Student: The target is a polymerase nucleotidyl transferase domain-containing protein from Bacteroidota.

Target sequence: MKLNKPQIIDKIIKFFQKDGRIAKAWIFGSFARGDYNNYSDIDLMVKYNNPEKVSLFDFAEIAYLLEQKIKIKVDLVEEGYIKPFAWETAKNDIKLIYG

Starting binder: QSLFEILEELLRSFDGFSPEDISEIYRRLKEHGVDVEEVIRMVRPAKEDGDPEDFSKVLQLIIEFIHANR

Backbone model:
Amino acid sequence: MKLNKPQIIDKIIKFFQKDGRIAKAWIFGSFARGDYNNYSDIDLMVKYNNPEKVSLFDFAEIAYLLEQKIKIKVDLVEEGYIKPFAWETAKNDIKLIYG
Amino acid sequence: QSLFEILEELLRSFDGFSPEDISEIYRRLKEHGVDVEEVIRMVRPAKEDGDPEDFSKVLQLIIEFIHANR
């Protein structure tokens, strides 16, 4: 079964709007490029509205709740915290989807 | 020994939980009406079977438990 990228992105946007902790979000990796398959995780970079108030619990809870909404595993990372080796690839395909 | 103290001791045995994290977990459990004794019973075997450094699995179990029993 083929994943519907626009539908998935719409679900992510609506989740972030209702949740309220996220100011901006970007996709990157295979999902952003369009070369994903049914087993691909979705790479998300986020900027929090109030990063000083985001706990370990908040981070894990956001990822969990989003995964429950879209039924696809997400790899969530905060803006500026992508590992350097991963950023060399990600910087070329990153795309703002929310905020 | 209070339920908070038992939970704190248990969670501190996993590398990665700060005192603030543990306090927040307890607060969230109370807010959702979750029985802290059940969480302790769920987490204690995970410590015995798992790597003490793998706190992320324990946190995920707690979050799943909180949201599964609305």
């Amino acid at each position: 079964m083929k994943l519907n990228k626009p539908q998935i992105i719409d679900k992510i946007i609506k989740f972030f709007q209702k949740d309220g902790r996220i100011a901006k979000a970007w996709i990157f990796g295979s999902f952003a490029r369009g070369d994903y398959n049914n087993y691909s995780d979705i790479d998300l970079m986020v900027k929090y509205n109030n990063p000083e108030k985001v706990s370990l619990f908040d981070f894990a809870e956001i990822a969990y709740l989003l995964e429950q909404k879209i039924k696809i595993k997400v790899d969530l990372v905060e803006e500026g915290y992508i590992k350097p080796f991963a950023w060399e690839t990600a910087k070329n395909d990153i795309k703002l989807i929310y905020g | 020994q209070s339920l908070f103290e038992i939970l704190e001791e248990l969670l501190r045995s996993f590398d990665g939980f700060s005192p603030e994290d543990i306090s927040e977990i307890y607060r969230r459990l109370k807010e959702h009406g979750v029985d802290v004794e059940e969480v302790i019973r769920m987490v204690r075997p995970a410590k015995e079977d798992g790597d003490p450094e793998d706190f992320s699995k324990v946190l995920q179990l707690i979050i799943e438990f909180i949201h599964a029993n609305r």

Tutor: All structures here, and all verdicts on whether binding rises, falls or holds, are computed rather than measured.

Student: The first step puts Glu24→Gln, Glu64→Asp and Ile66→Leu into the binder. Glu24 hydrogen-bonds to target Ser55, touches target Phe57 and lies near target Asp58. Glu64 rests on target Tyr64, and Ile66 on target Phe57. Which direction does binding move?

Tutor: Sharply downward, in the prediction. No reliable bound arrangement emerges, so there are no new contacts to interpret, and no single substitution can be blamed.

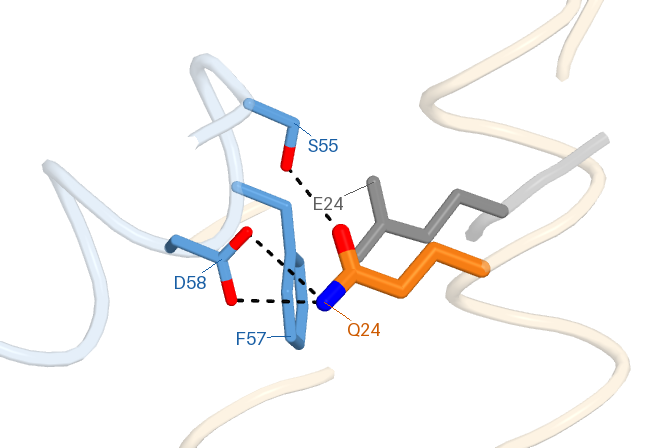
Binder Glu24→Gln, with the old side chain gray, the new one orange, and target Ser55, Phe57 and Asp58 blue. Dashes in these pictures mark polar contacts in a single prediction; the text goes by what most predictions agree on, which may be fewer bonds.

Student: Explain what Glu24→Phe does alone, replacing the helix 2 partner of target Ser55.

Tutor: It is predicted to impair binding severely, leaving the binder's placement uncertain. Phenylalanine removes a negative charge near target Asp58, but its ring cannot make the hydrogen bond and may be too bulky here.

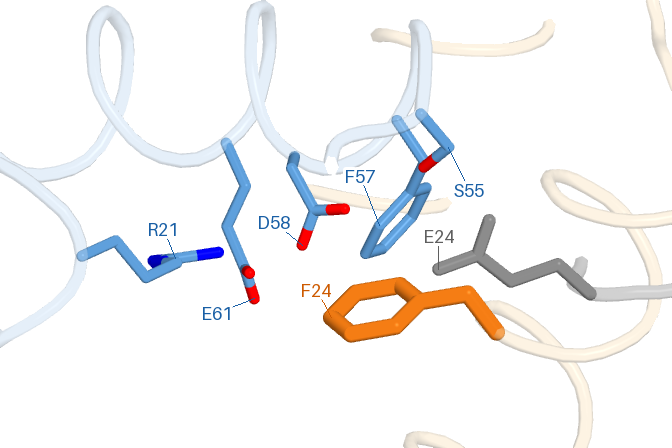
Binder Glu24→Phe beside target Arg21, Ser55, Phe57, Asp58 and Glu61.

Student: Binder Asp21 touches target Leu56. Is Asp21→Met a downgrade when joined by Glu64→Ile and Ile66→Leu, at the contacts with target Tyr64 and Phe57?

Tutor: Yes, a large predicted downgrade, with no dependable model of the complex. Extra hydrophobic side chains evidently don't guarantee a fit, though the cause is unresolved.

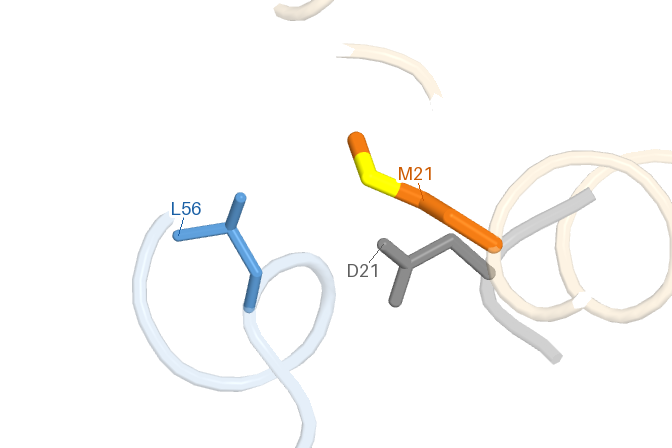
Binder Asp21→Met beside target Leu56.

Student: Assess whether Ile66→Arg, where binder helix 4 leans on target Phe57, gains or loses affinity.

Tutor: It is expected to lose a great deal, and the binder finds no convincing placement. A long, charged side chain is probably a poor replacement for compact hydrocarbon against that ring.

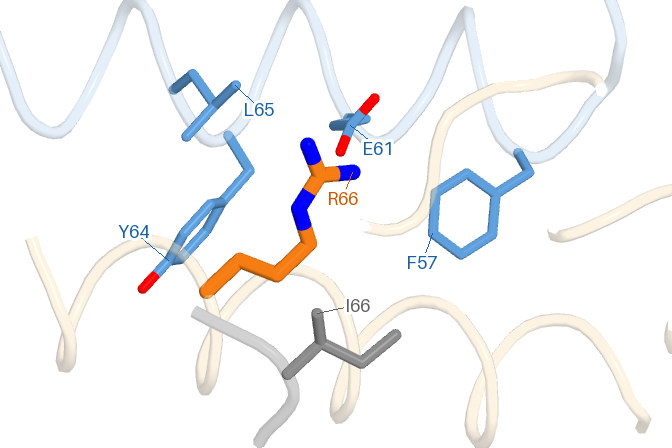
Binder Ile66→Arg, laid onto the earlier pose, with target Phe57, Glu61, Tyr64 and Leu65.

Student: Binder Phe55 lies against target Leu56. Is complex formation favoured by Phe55→Leu together with Glu24→Met and Glu64→Arg, which replace the partners of target Ser55 and Tyr64?

Tutor: Strongly disfavoured, by the prediction, and the geometry is uncertain. Losing the hydrogen bond from binder Glu24 may again contribute, but the effects can't be separated.

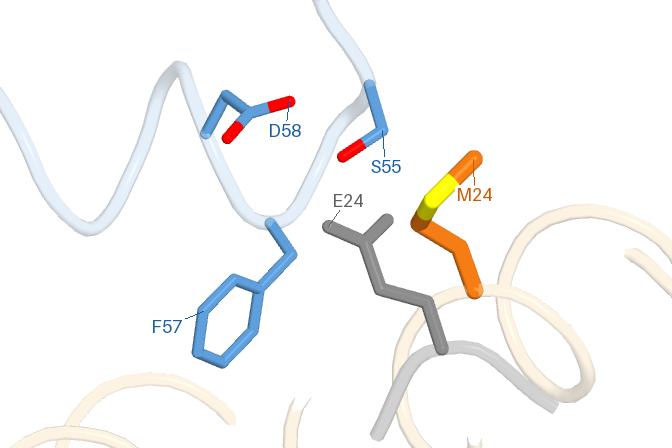
Binder Glu24→Met beside target Ser55, Phe57 and Asp58.

Student: I'm thinking about Arg28→Gln in binder helix 2. The arginine touches target Phe57 and forms salt bridges with target Asp58 and Glu61, though it sits near target Arg21. Worth it?

Tutor: Probably not; binding is predicted to fall. Glutamine still touches target Phe57 but loses both salt bridges, which here seem to outweigh any repulsion between the arginines.

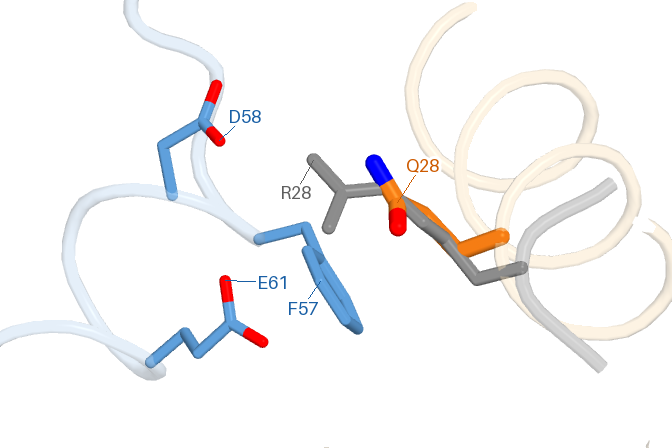
Binder Arg28→Gln beside target Phe57, Asp58 and Glu61.

Student: Binder Ile25 only grazes target Phe57. Which way does binding go with Ile25→Tyr, plus Glu24→Met and Phe55→Ile at the contacts with target Ser55 and Leu56?

Tutor: Downward, as computed. The complex is too uncertain to show why, although this is another losing variant that lacks binder Glu24.

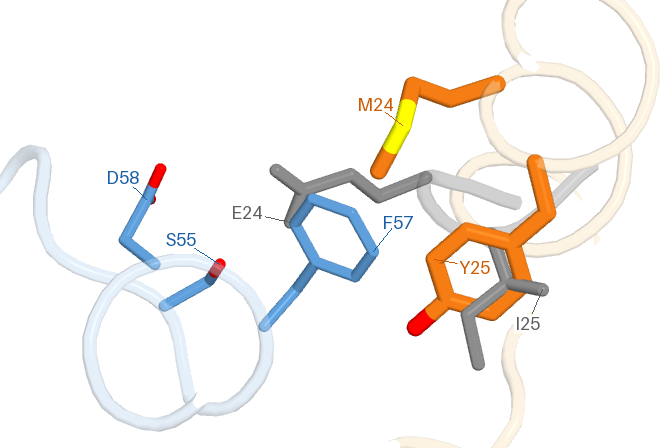
Binder Glu24→Met and Ile25→Tyr beside target Ser55, Phe57 and Asp58.

Student: Explain what Arg28→Ile, Leu59→Gln and Ile66→Met do to the binder. All three original residues touch target Phe57. Arg28 also makes its salt bridges, and Leu59 reaches target Leu56 and Ala60.

Tutor: They greatly impair predicted binding, and no trustworthy complex results. Removing the positive charge and putting a polar amide against a hydrophobic patch could both hurt. The starting binder remains the working design.

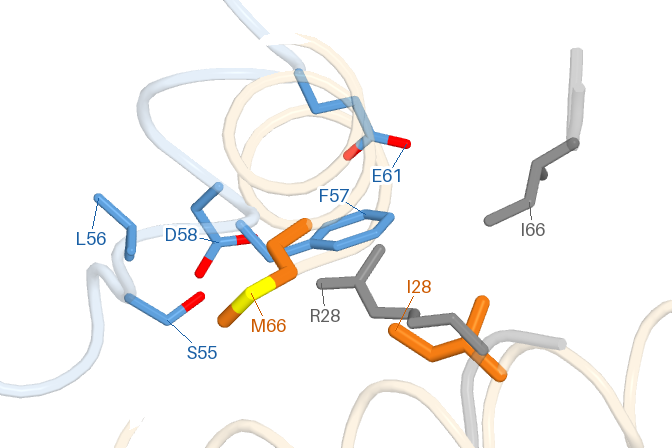
Binder Arg28→Ile and Ile66→Met, laid onto the earlier pose, with target Ser55, Leu56, Phe57, Asp58 and Glu61.

Student: Gln60, in binder helix 4, has no lasting contact with the target. Should Gln60→Arg be considered a downgrade?

Tutor: No, a predicted upgrade. Arginine lies against target Tyr64 and forms a salt bridge with target Glu67. Its long stem and positive tip probably suit an aromatic ring with an acid nearby. Arg60 enters the working design.

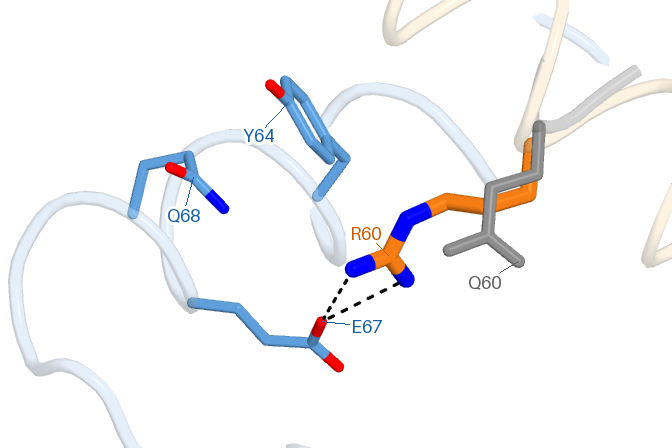
Binder Gln60→Arg beside target Tyr64, Glu67 and Gln68.

Student: Is the binder likely to gain or lose affinity with Glu5→Asp, Leu59→Met and His67→Tyr? Glu5 has no regular partner on the target. Leu59 covers target Leu56, Phe57 and Ala60, while His67 hydrogen-bonds to target Glu61 and touches target Tyr64 and Leu65.

Tutor: Likely neither; predicted affinity holds. Binder Asp5 stays out of the interface, Met59 covers the same patch, and Tyr67 keeps histidine's contacts while also pressing against target Glu61. These look like equivalent replacements, and the working design is unchanged.

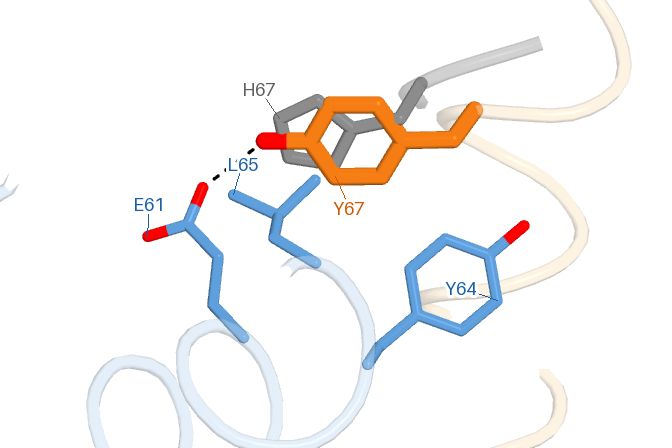
Binder His67→Tyr beside target Glu61, Tyr64 and Leu65.

Student: Binder Glu64 rests on target Tyr64. Is complex formation favoured or disfavoured by Glu64→Lys?

Tutor: Neither; it is computed to be about the same. Lysine rests on that ring too, suggesting that the contact depends more on the side chain's stem than on its charge. Glu64 stays.

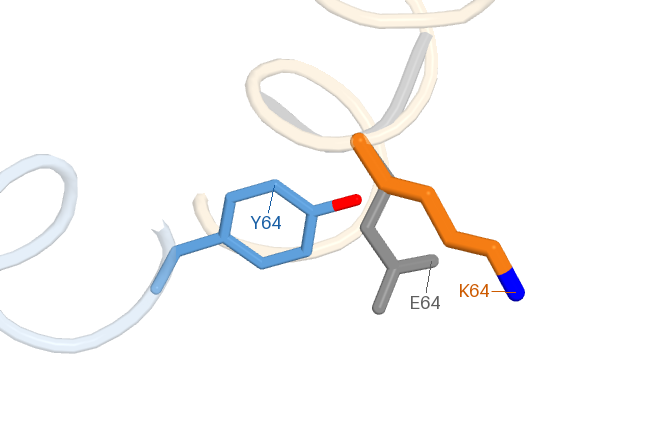
Binder Glu64→Lys beside target Tyr64.

Student: What about Phe17→Asn, in a binder loop that only brushes target Leu56? Worth it?

Tutor: Probably not; binding is predicted to fall steeply. Asparagine makes no persistent contact and the binder shifts, so its Asp21 leaves target Leu56 and its Glu24 loses the hydrogen bond to target Ser55. The phenylalanine may brace the loop and neighbouring helix, mattering more than its light contact suggests.

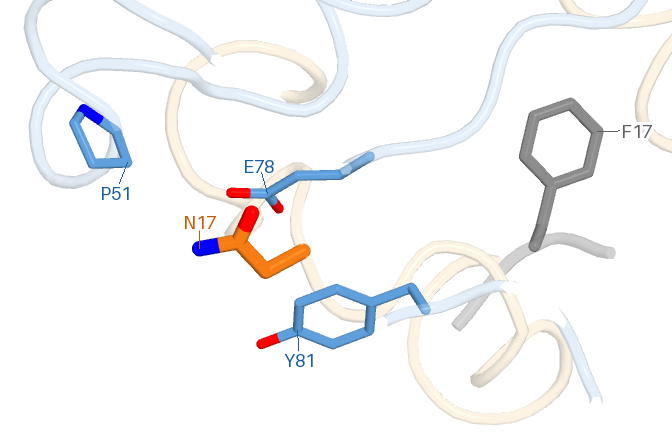
Binder Phe17→Asn, with the old binder laid onto the new pose, near target Pro51, Glu78 and Tyr81.

Student: Where does binding move with Arg28→Lys, Phe55→Leu and Arg60→Ala? Binder Arg28 pairs with target Asp58 and Glu61, Phe55 meets target Leu56, and Arg60 engages target Tyr64 and Glu67.

Tutor: Downward, the prediction says. Binder Leu55 still meets target Leu56, but Lys28 keeps only the contact with target Phe57, and Ala60 no longer reaches across. The lost salt bridges at both positions are a plausible cause.

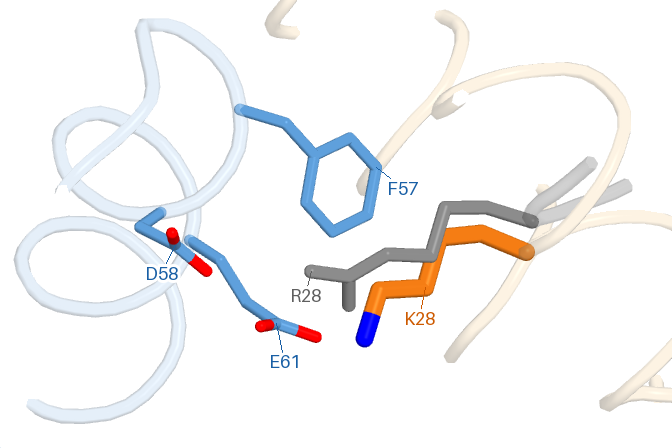
Binder Arg28→Lys beside target Phe57, Asp58 and Glu61.

Student: Then explain what Arg28→Lys does alongside Gln1→Ser and Ile25→Val. Besides the salt-bridging arginine, that replaces a binder loop residue with no stable target contact and one that skims target Phe57.

Tutor: The combination impairs modelled binding. Binder Ser1 stays uninvolved and Val25 still skims the ring. Lys28 touches it without making the salt bridges, and binder Glu24 loses its hydrogen bond to target Ser55. Those polar losses together may explain the drop.

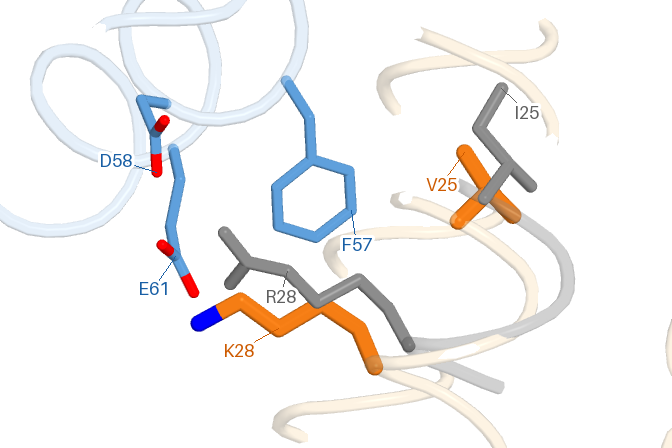
Binder Arg28→Lys and Ile25→Val beside target Phe57, Asp58 and Glu61.

Student: Is a binder with Phe55→Ser, Leu59→Met and His67→Tyr a downgrade? Phe55 and Leu59 meet the patch around target Leu56, and His67 meets target Glu61, Tyr64 and Leu65.

Tutor: No, it is predicted to be an upgrade, and all three join the working design. Binder Ser55 hardly reaches target Leu56, Met59 keeps the patch covered, and Tyr67 again adds packing to the hydrogen bond with target Glu61. The latter two substitutions were neutral alongside Glu5→Asp, which hints at a role for the serine, but it is never isolated and its contacts don't explain a gain.

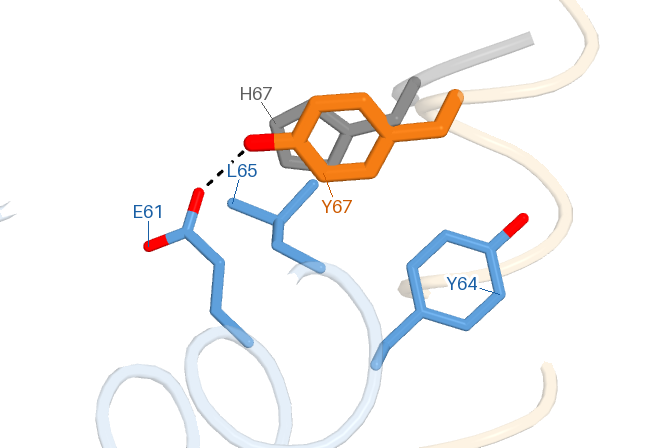
Binder His67→Tyr with target Glu61, Tyr64 and Leu65.

Student: Assess Met59→Ala, Arg60→Leu and Tyr67→Ser in the binder. The present residues supply that hydrophobic cover, the salt bridge to target Glu67 and the hydrogen bond to target Glu61.

Tutor: A large loss of affinity is expected, with no credible docked arrangement. Shortening two side chains and removing the charge of another probably strips too much from helix 4, though their shares are unknown.

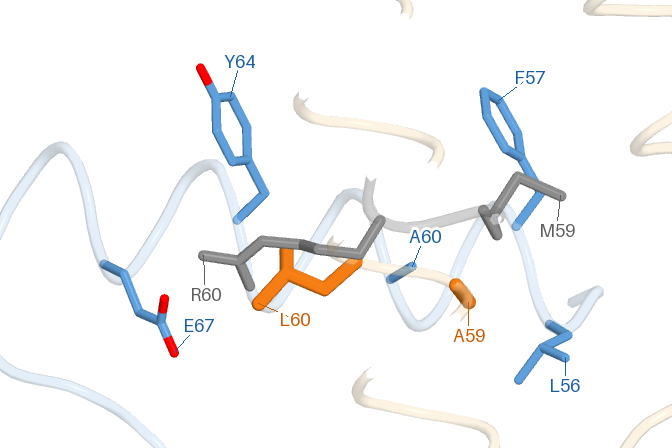
Binder Met59→Ala and Arg60→Leu beside target Leu56, Phe57, Ala60, Tyr64 and Glu67.

Student: Do Arg28→Lys, Ile63→Val and Ala68→Glu favour the complex? Binder Arg28 bridges to target Asp58 and Glu61 near target Arg21. Ile63 sits against target Phe57, Ala60, Glu61 and Tyr64, and Ala68 has no consistent contact.

Tutor: They are predicted to favour it, and all are carried forward. Binder Glu68 gains a hydrogen bond to target Tyr64, and Val63 keeps isoleucine's partners. Lys28 retains target Phe57, losing the salt bridges but also the close approach to target Arg21. The new bond and reduced repulsion may outweigh that loss, but no substitution can take sole credit.

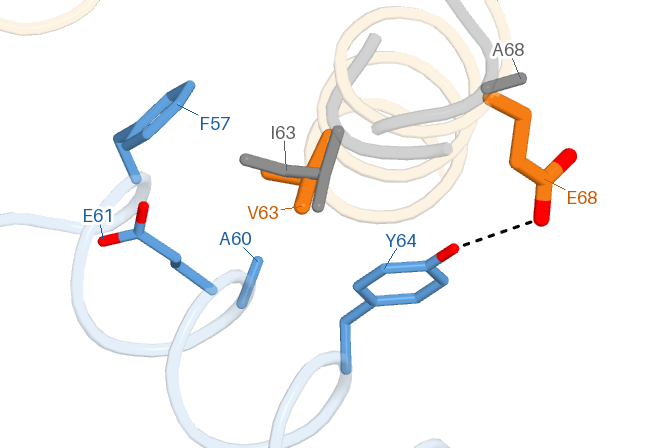
Binder Ile63→Val and Ala68→Glu beside target Phe57, Ala60, Glu61 and Tyr64.

Student: I'm thinking about Ser56→Val, where binder helix 4 just brushes target Leu56. Worth it?

Tutor: Not for binding; little change is expected. Valine makes the same glancing contact, probably too slight for its hydrophobicity to help, so Ser56 stays.

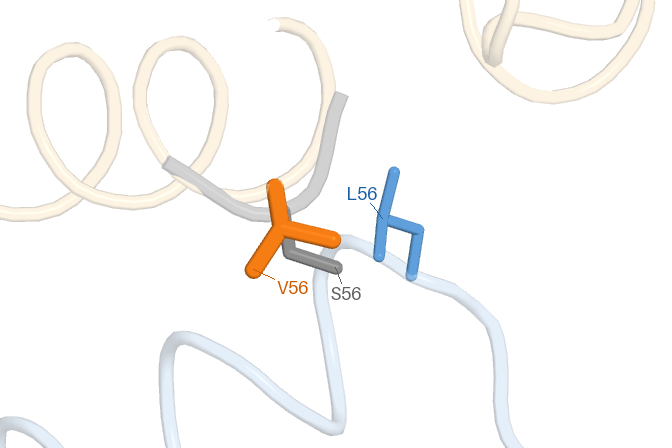
Binder Ser56→Val beside target Leu56.

Student: Which design comes out best overall?

Tutor: The working design, carrying Arg28→Lys, Phe55→Ser, Leu59→Met, Gln60→Arg, Ile63→Val, His67→Tyr and Ala68→Glu. It is predicted to bind far better than the start, with a confidently modelled interface.

Final binder: QSLFEILEELLRSFDGFSPEDISEIYRKLKEHGVDVEEVIRMVRPAKEDGDPEDSSKVMRLIVEFIYENR

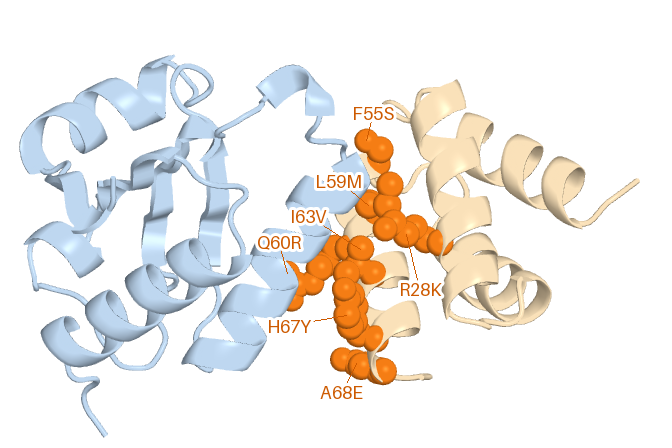
The final complex, with the target pale blue, the binder pale orange and side chains that differ from the start as orange spheres.

Student: So what does this target want from a binder?

Tutor: The predictions favour hydrophobic cover over target Leu56, Phe57 and Ala60, supplied by binder Met59, Val63 and Ile66, with Phe17 kept in the loop. Around target Tyr64, they favour side chains that can pack or make polar bonds: binder Arg60 reaching target Glu67, Tyr67 bonding to target Glu61, and Glu68 bonding to the target tyrosine itself. Of the adopted substitutions, only Gln60→Arg shows its benefit alone.

On binder helix 2, they favour Glu24 for its hydrogen bond to target Ser55, and a long, positive side chain at position 28, although lysine there accompanies both losses and a gain. Binder position 64 accepts glutamate or lysine, position 56 accepts serine or valine, and position 55 need not be aromatic.

They argue against replacing binder Glu24, putting asparagine at 17, glutamine at 28 or arginine at 66, and stripping positions 59, 60 and 67 of their contacts together.